# Mutating a nanobody against a Plenodomus lipocalin-like protein

The target was a lipocalin-like domain-containing protein from Plenodomus, and the sequence may represent just one domain. The site combined nonpolar strand residues, neighbouring loops and helices, and several arginines.

Target sequence: MVLPYDVAAAIGGAWLLLNNTLSHLNGTLKPPGDITYYPRGQLLYHASGHMSATIVAPAALNASDPDPDSPLDAPFAYIARRSLYYAGELSVWPGSNGSVGTLTHGPLVVASRPSWLGVVQRRNYVILRRGMGDRDVLHLWARDEEGDVVADIWWVRPEV

Starting nanobody: QVQLVESGGGSVQAGGSLRLSCAASGKGVNVGGSGWFRQAPGKEREGVAALNEFFDSTYYADSVKGRFTVSLDNAKNTVYLQMNSLKPEDTALYYCAALGANSDPLLWFSNYDYWGQGTQVTVSA

Computed backbone of the complex, before any changes:
Amino acid sequence: MVLPYDVAAAIGGAWLLLNNTLSHLNGTLKPPGDITYYPRGQLLYHASGHMSATIVAPAALNASDPDPDSPLDAPFAYIARRSLYYAGELSVWPGSNGSVGTLTHGPLVVASRPSWLGVVQRRNYVILRRGMGDRDVLHLWARDEEGDVVADIWWVRPEV
Amino acid sequence: QVQLVESGGGSVQAGGSLRLSCAASGKGVNVGGSGWFRQAPGKEREGVAALNEFFDSTYYADSVKGRFTVSLDNAKNTVYLQMNSLKPEDTALYYCAALGANSDPLLWFSNYDYWGQGTQVTVSA
């Protein structure tokens, strides 16, 4: 479970969400929406082999606080549908190093969707040293042949 | 069981409007990732419009941009397609589709797990 030292040094710690894109396998972007703001997110990787992620869409971040005493569920559901979180184990595949590799999230033990409990997520990673000014960028990506999709998500180190 | 039930199809003259509805019911459907497709006789099925509630984004085929609007009513678990300025070439069987709850969060624009039976739209010249 403990990550290899060079991998832990490279990917361990906190990351903040930059953006996320979906593409067809041929490289063309999937539905290019009129997005005014990107989601906020935080990814935590720990050398002990644990991870967590929280991602919230702009519409939920800008919503009014739901009234916890109200009998109406719709305001809570609005935020919940636009919020993602999950946590579980983190492991890396053989051949992974401080620059490039493959990692696994899970089994997930906490998740914003009950059907994700126990799920295992495979991600490829690339570290882009100083990919945004002096801040490293973590590029996670995954390919799903049956779904005709490539997902790309970019994370950046917090400012010091 | 998941069911997607389309309604609102029919016949209209060119320049008219129709609003399609797709009511979703059952365990495991996620209408926050949904879309509309159409198939005209002798043609392949094509994507018309889609939405992703998480990214607050929508997609429209070039042929319908500015005329069609996709929207979602979470309280009714229903996705809509408002079709304005209809043309004869919009004549087709229209299907809605939605994601399942088991989708990876990063891949929830993948293949839709659930499909409706379709509702006919006919636009006369």

Numbering is sequential along each chain, without antibody conventions; CDR1, CDR2 and CDR3 are the nanobody's binding loops. Every structure and outcome here was computed, and none was measured. The starting design, which had no reliable placement on the target, served as the first running best.

## Trial 1: G100->K, S110->G

These CDR3 mutations were far superior by the score and gave the new running best. The nanobody now adopted a defined pose, yet neither K100 nor G110 consistently touched the target. Removing one glycine and adding another may have changed the loop's preferred shape, but the contacts offered no explanation.

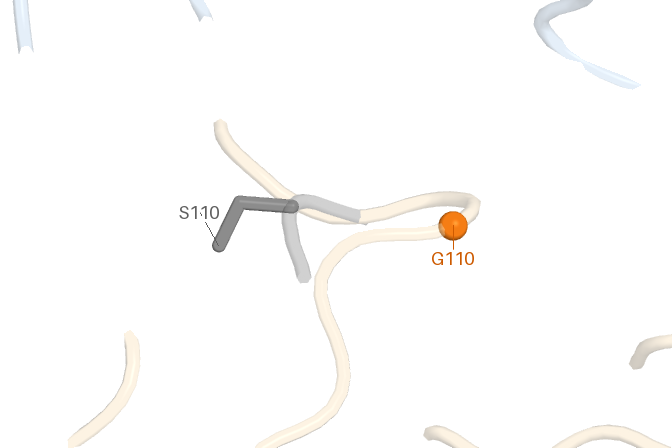
S110->G, with the old binder laid onto the new pose and no target residue near enough to draw; close-ups show old side chains gray, new ones orange and target residues blue. Dashes in these pictures mark polar contacts in a single prediction; the description keeps to bonds found in a majority of the models.

## Trial 2: S34->A, E53->D

This pair was inferior by the score and was dropped. Binder position 34, in CDR1, made no lasting contact either way. In CDR2, E53 had formed salt bridges with target R81 and R82, whereas the shorter aspartate reached only R82. Binder S57 and T58 also lost their contacts, although Y59 gained packing against target P32.

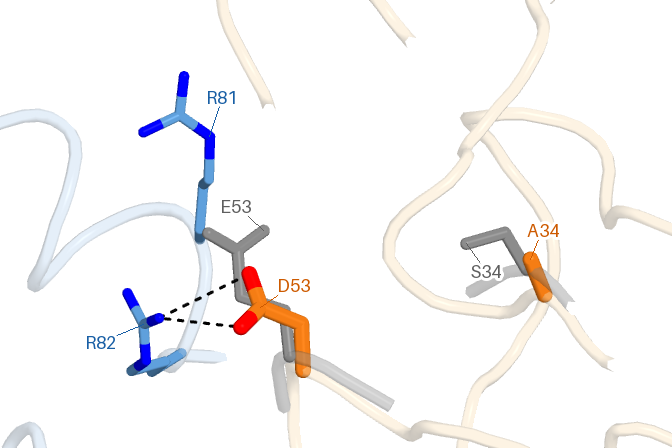
E53->D and S34->A, with target R81 and R82.

## Trial 3: F55->R, S57->G, P105->T, L107->Y

These mutations were predicted to be severely damaging, leaving no dependable pose. Binder F55, S57 and P105 had rested against target P39, I35 and L84, respectively, while L107 grazed target L22 and A151. Charged or polar replacements plausibly suited these nonpolar partners poorly.

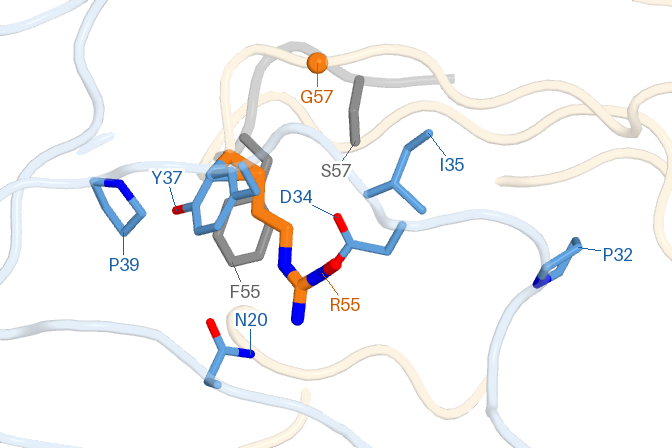
F55->R and S57->G, near target I35, Y37 and P39.

## Trial 4: E53->Q, F54->K, D104->N, F109->R

The variant was far inferior by the score, and its placement became uncertain. Binder E53 and D104 had paired with target arginines, F54 had nestled among target P39, I55, R82, S83 and L84, and F109 had met target P32. Neutralizing acids while adding positive charge probably disfavored this arginine-rich site.

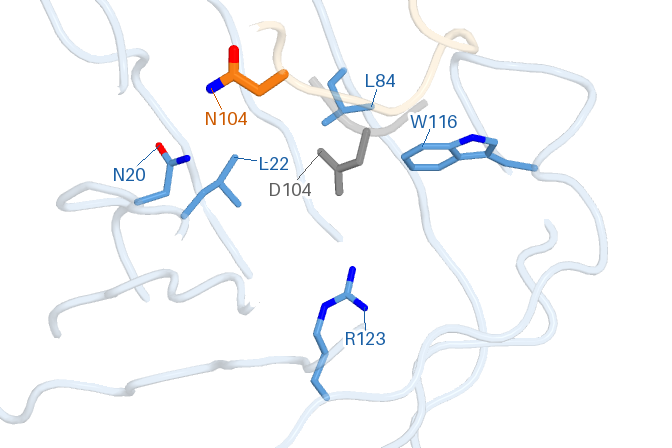
D104->N, laid onto the earlier pose, near target W116 and R123.

## Trial 5: D104->A, L107->A

Trimming these CDR3 side chains was predicted to be highly damaging, and no convincing pose remained. Binder D104 had packed against target W116 and formed a salt bridge with R123, a bond alanine cannot make. That seems the likelier cost, given L107's light contacts, but the mutations were not separated.

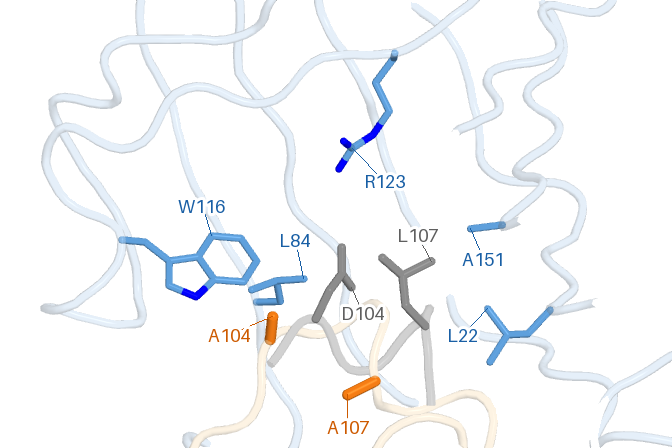
D104->A and L107->A, with target L22, W116, R123 and A151.

## Trial 6: F55->Y, A101->T, N102->R, S103->G

By the score, this set was inferior, and docking became unreliable. Binder N102 had made a backbone hydrogen bond with target W116, while A101 and S103 brushed target R113. An arginine there may have been repelled, and Y55 added a hydroxyl to the ring that had met target P39.

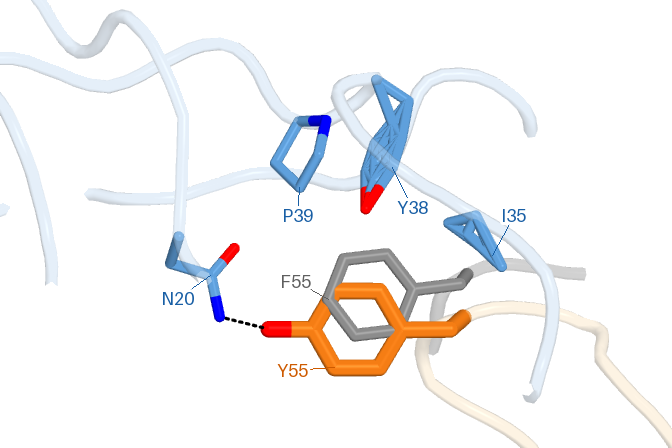
F55->Y, near target I35 and P39.

## Trial 7: F54->Q, F55->M, T58->I, F109->W

Heavy damage was predicted for this combination, which lacked a settled pose. It removed both CDR2 rings and enlarged the CDR3 ring beside target P32. Binder T58 had bonded to target D34 through backbone atoms, which isoleucine retains, so the ring changes seem likelier causes.

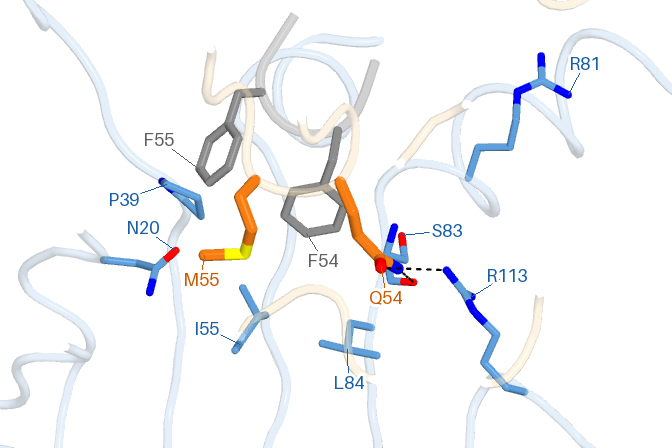
F54->Q and F55->M, with target P39, I55 and L84.

## Trial 8: F54->Y, F55->H

Changing only the CDR2 rings proved far inferior by the score. The model could no longer place the nanobody reliably. Both replacements were aromatic but more polar, suggesting that the patch around target P39, I55 and L84 needed more than just a ring.

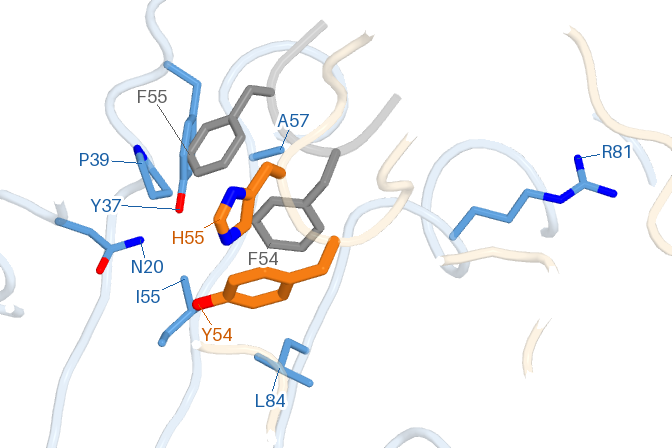
F54->Y and F55->H, beside target P39, I55 and L84.

## Trial 9: S103->T, N111->L

These CDR3 mutations were predicted to be damaging, with no trustworthy pose. Binder S103 had skimmed target R113 and W116, and N111 had lain against target G147. Such modest contacts did not explain the result.

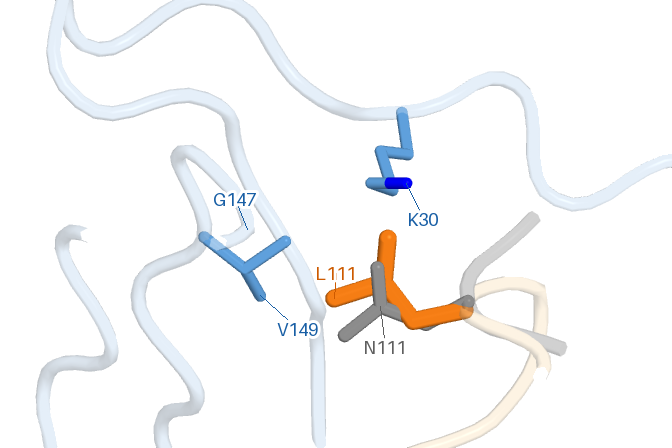
N111->L, near target K30, G147 and V149.

## Trial 10: F54->Y, F55->Y, T58->S, Y59->W

This CDR2 variant was far inferior by the score and had no clear docking position. Tryptophan enlarged binder Y59, which had packed against target P31. The hydroxyls added at binder positions 54 and 55 may have been costly to bury against nonpolar residues.

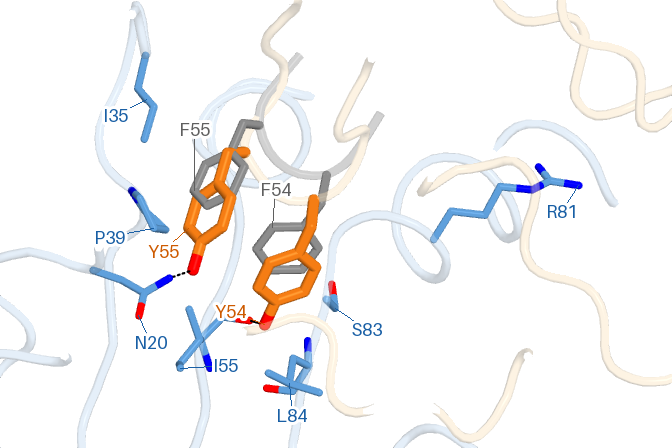
F54->Y and F55->Y, with target P39, I55 and L84.

## Trial 11: E53->D, F54->M, N102->D, F109->S

The prediction for these mutations was damaging, although a pose survived. Binder M54 kept target I55, R82 and L84 and added V56, but lost P39 and S83; D53 lost target R81. Binder D102 gained a hydrogen bond to target S115, and S109 traded target P32 for V149 and a backbone hydrogen bond with K30. The new bonds apparently did not offset the losses.

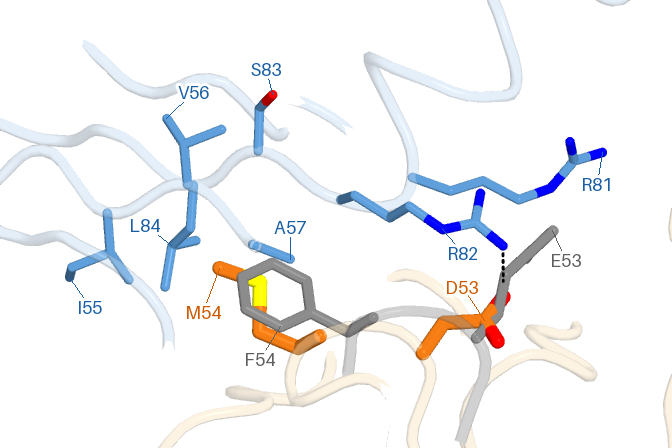
F54->M and E53->D, with target I55, V56, R82 and L84.

## Trial 12: E53->D, P105->K

This pair was far inferior by the score, and the pose became doubtful. Binder P105 had packed against target L84, and proline also restrains a loop's backbone. Since other D53 variants had kept a pose, the flexible, charged lysine is the stronger suspect.

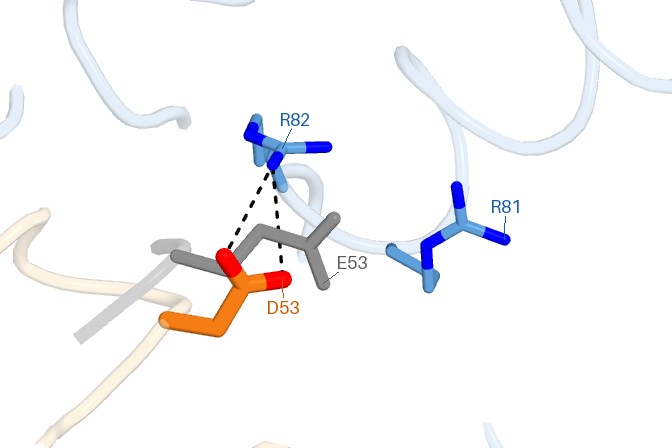
E53->D, beside target R81 and R82.

## Trial 13: T58->F, Y59->R, N102->W, L107->W

These larger side chains were predicted to be damaging. Binder W107 spread across target R123, L140, W141, A142, A151 and I153, and W102 added packing against target R113. However, binder F58 merely grazed target D34, losing the backbone bond, R59 moved from target P31 to P32, and S57 and F109 lost their packing. Broader contact in one place did not ensure a better design.

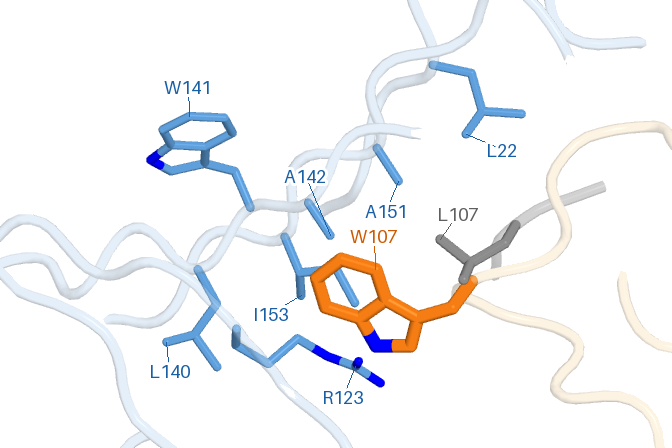
L107->W, among target R123, L140, A142, A151 and I153.

## Trial 14: F55->N, D104->S

Severe damage was predicted here, with no credible placement. The small polar replacements removed both the ring against target P39 and the charge that paired with target R123. Either loss could have been responsible.

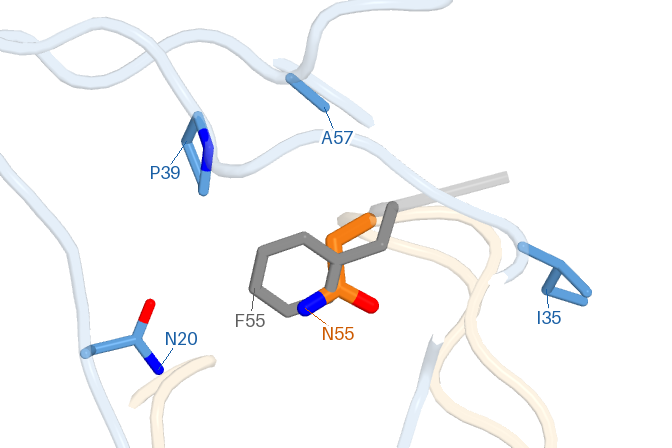
F55->N, near target I35 and P39.

## Trial 15: E53->I, T58->V, Y59->R, S103->R

This variant was inferior by the score, its pose unresolved. Binder I53 could not form salt bridges with target R81 and R82, and R59 replaced the ring beside target P31. Binder R103 may also have brought unfavorable charge near target R113.

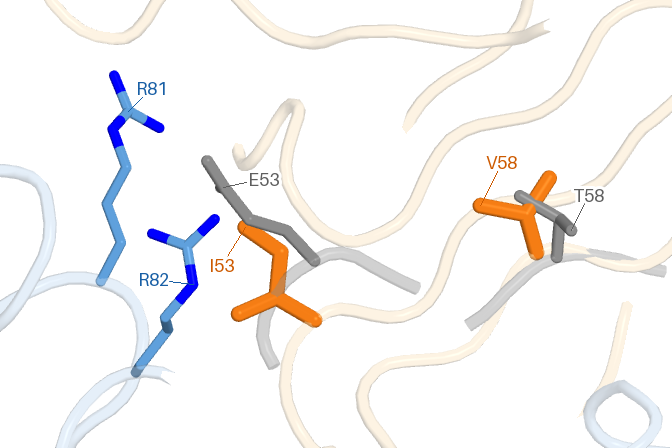
E53->I and T58->V, with target R81 and R82.

## Trial 16: F55->W, F109->T

These mutations were predicted to be strongly damaging, and docking was again uncertain. The binder's phenylalanines had met target P39 and P32, respectively. A pose had survived with serine at position 109, so tryptophan's bulk at 55 may have been the greater problem.

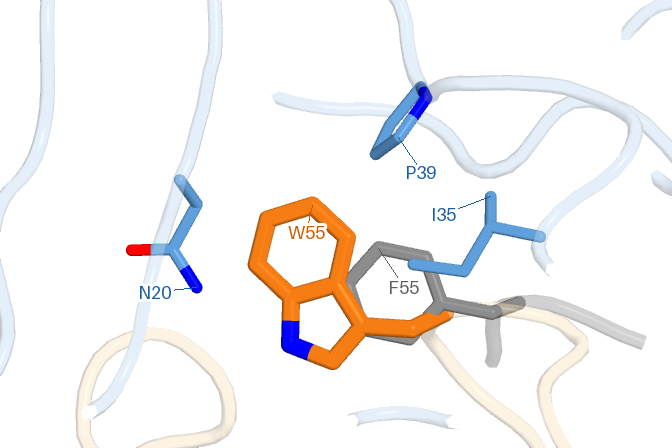
F55->W, beside target I35 and P39.

## Trial 17: V31->I, G33->L, E53->D, L99->P

This combination was far superior by the score and replaced the trial 1 design as the running best. Binder D53 lost target R81 but kept its salt bridge to R82 and added a backbone hydrogen bond there. The pose shifted: binder F55 gained target Y37, and Y59 packed against target I35 and hydrogen-bonded to Y37. Binder S57 lost its packing, and T58 and N102 their backbone bonds.

Binder I31 and L33 in CDR1 and P99 in CDR3 made no persistent target contact, so they may have acted by shaping the loops. D53 had also appeared in inferior variants, and no single mutation could be credited.

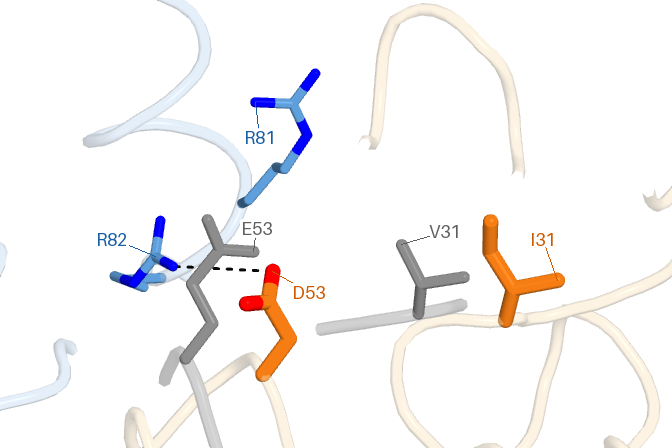
E53->D and V31->I, with target R81 and R82.

## Trial 18: A50->L, A101->H, N102->S, L107->N

Against the new running best, this set was predicted to be very damaging. The pose moved, and binder N107 lost leucine's packing against target R123, A151 and I153, probably being too polar for that surface. Binder H101 lost its light contacts, S102 exchanged packing against target S115 and V119 for a backbone bond with W116, and L50 reached target P31. Binder Y59 also lost target I35 and Y37, and N74 its hydrogen bond to target R81.

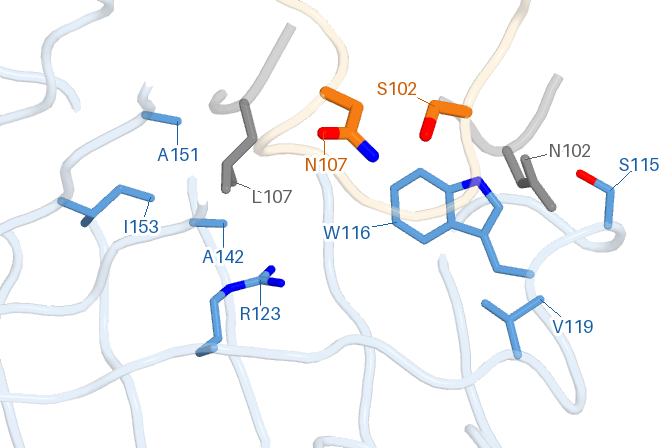
L107->N and N102->S, with target S115, W116, R123, A151 and I153.

## The final design

The overall best came from trial 17 and carried V31->I, G33->L, E53->D, L99->P, G100->K and S110->G. It was far superior to the start by the score, with a confidently predicted interface.

Final nanobody: QVQLVESGGGSVQAGGSLRLSCAASGKGVNIGLSGWFRQAPGKEREGVAALNDFFDSTYYADSVKGRFTVSLDNAKNTVYLQMNSLKPEDTALYYCAAPKANSDPLLWFGNYDYWGQGTQVTVSA

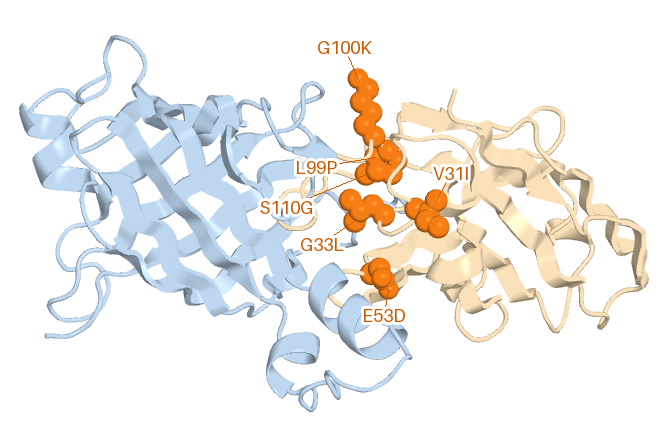
The whole final complex, with the target pale blue, the binder pale orange and side chains differing from the start as orange spheres.

## What this target wants from a binder

The predictions favor acids facing the target's arginines: binder D53 and D56 at R82, and binder D104 at R123. Hydrogen bonds from binder D56 to target Y78 and from framework N74 to target R81 supported these pairs.

They also favor phenylalanine at binder position 54, against target I55 and L84, and at 55, against target Y37 and P39, with binder Y59 beside target P31, I35 and Y37. In CDR3, nonpolar side chains carried the packing: P105 against target L84, L106 against target I55 and I153, L107 against target A151 and I153, and F109 against target A142, V149 and A151.

The predictions argue against replacing the CDR2 phenylalanines, even with other aromatics, neutralizing binder D104, or adding positive charge at the interface. Because mutations always came in groups, these preferences remain inferences. Loop positions that do not touch the target also deserve attention, since both predicted improvements included them.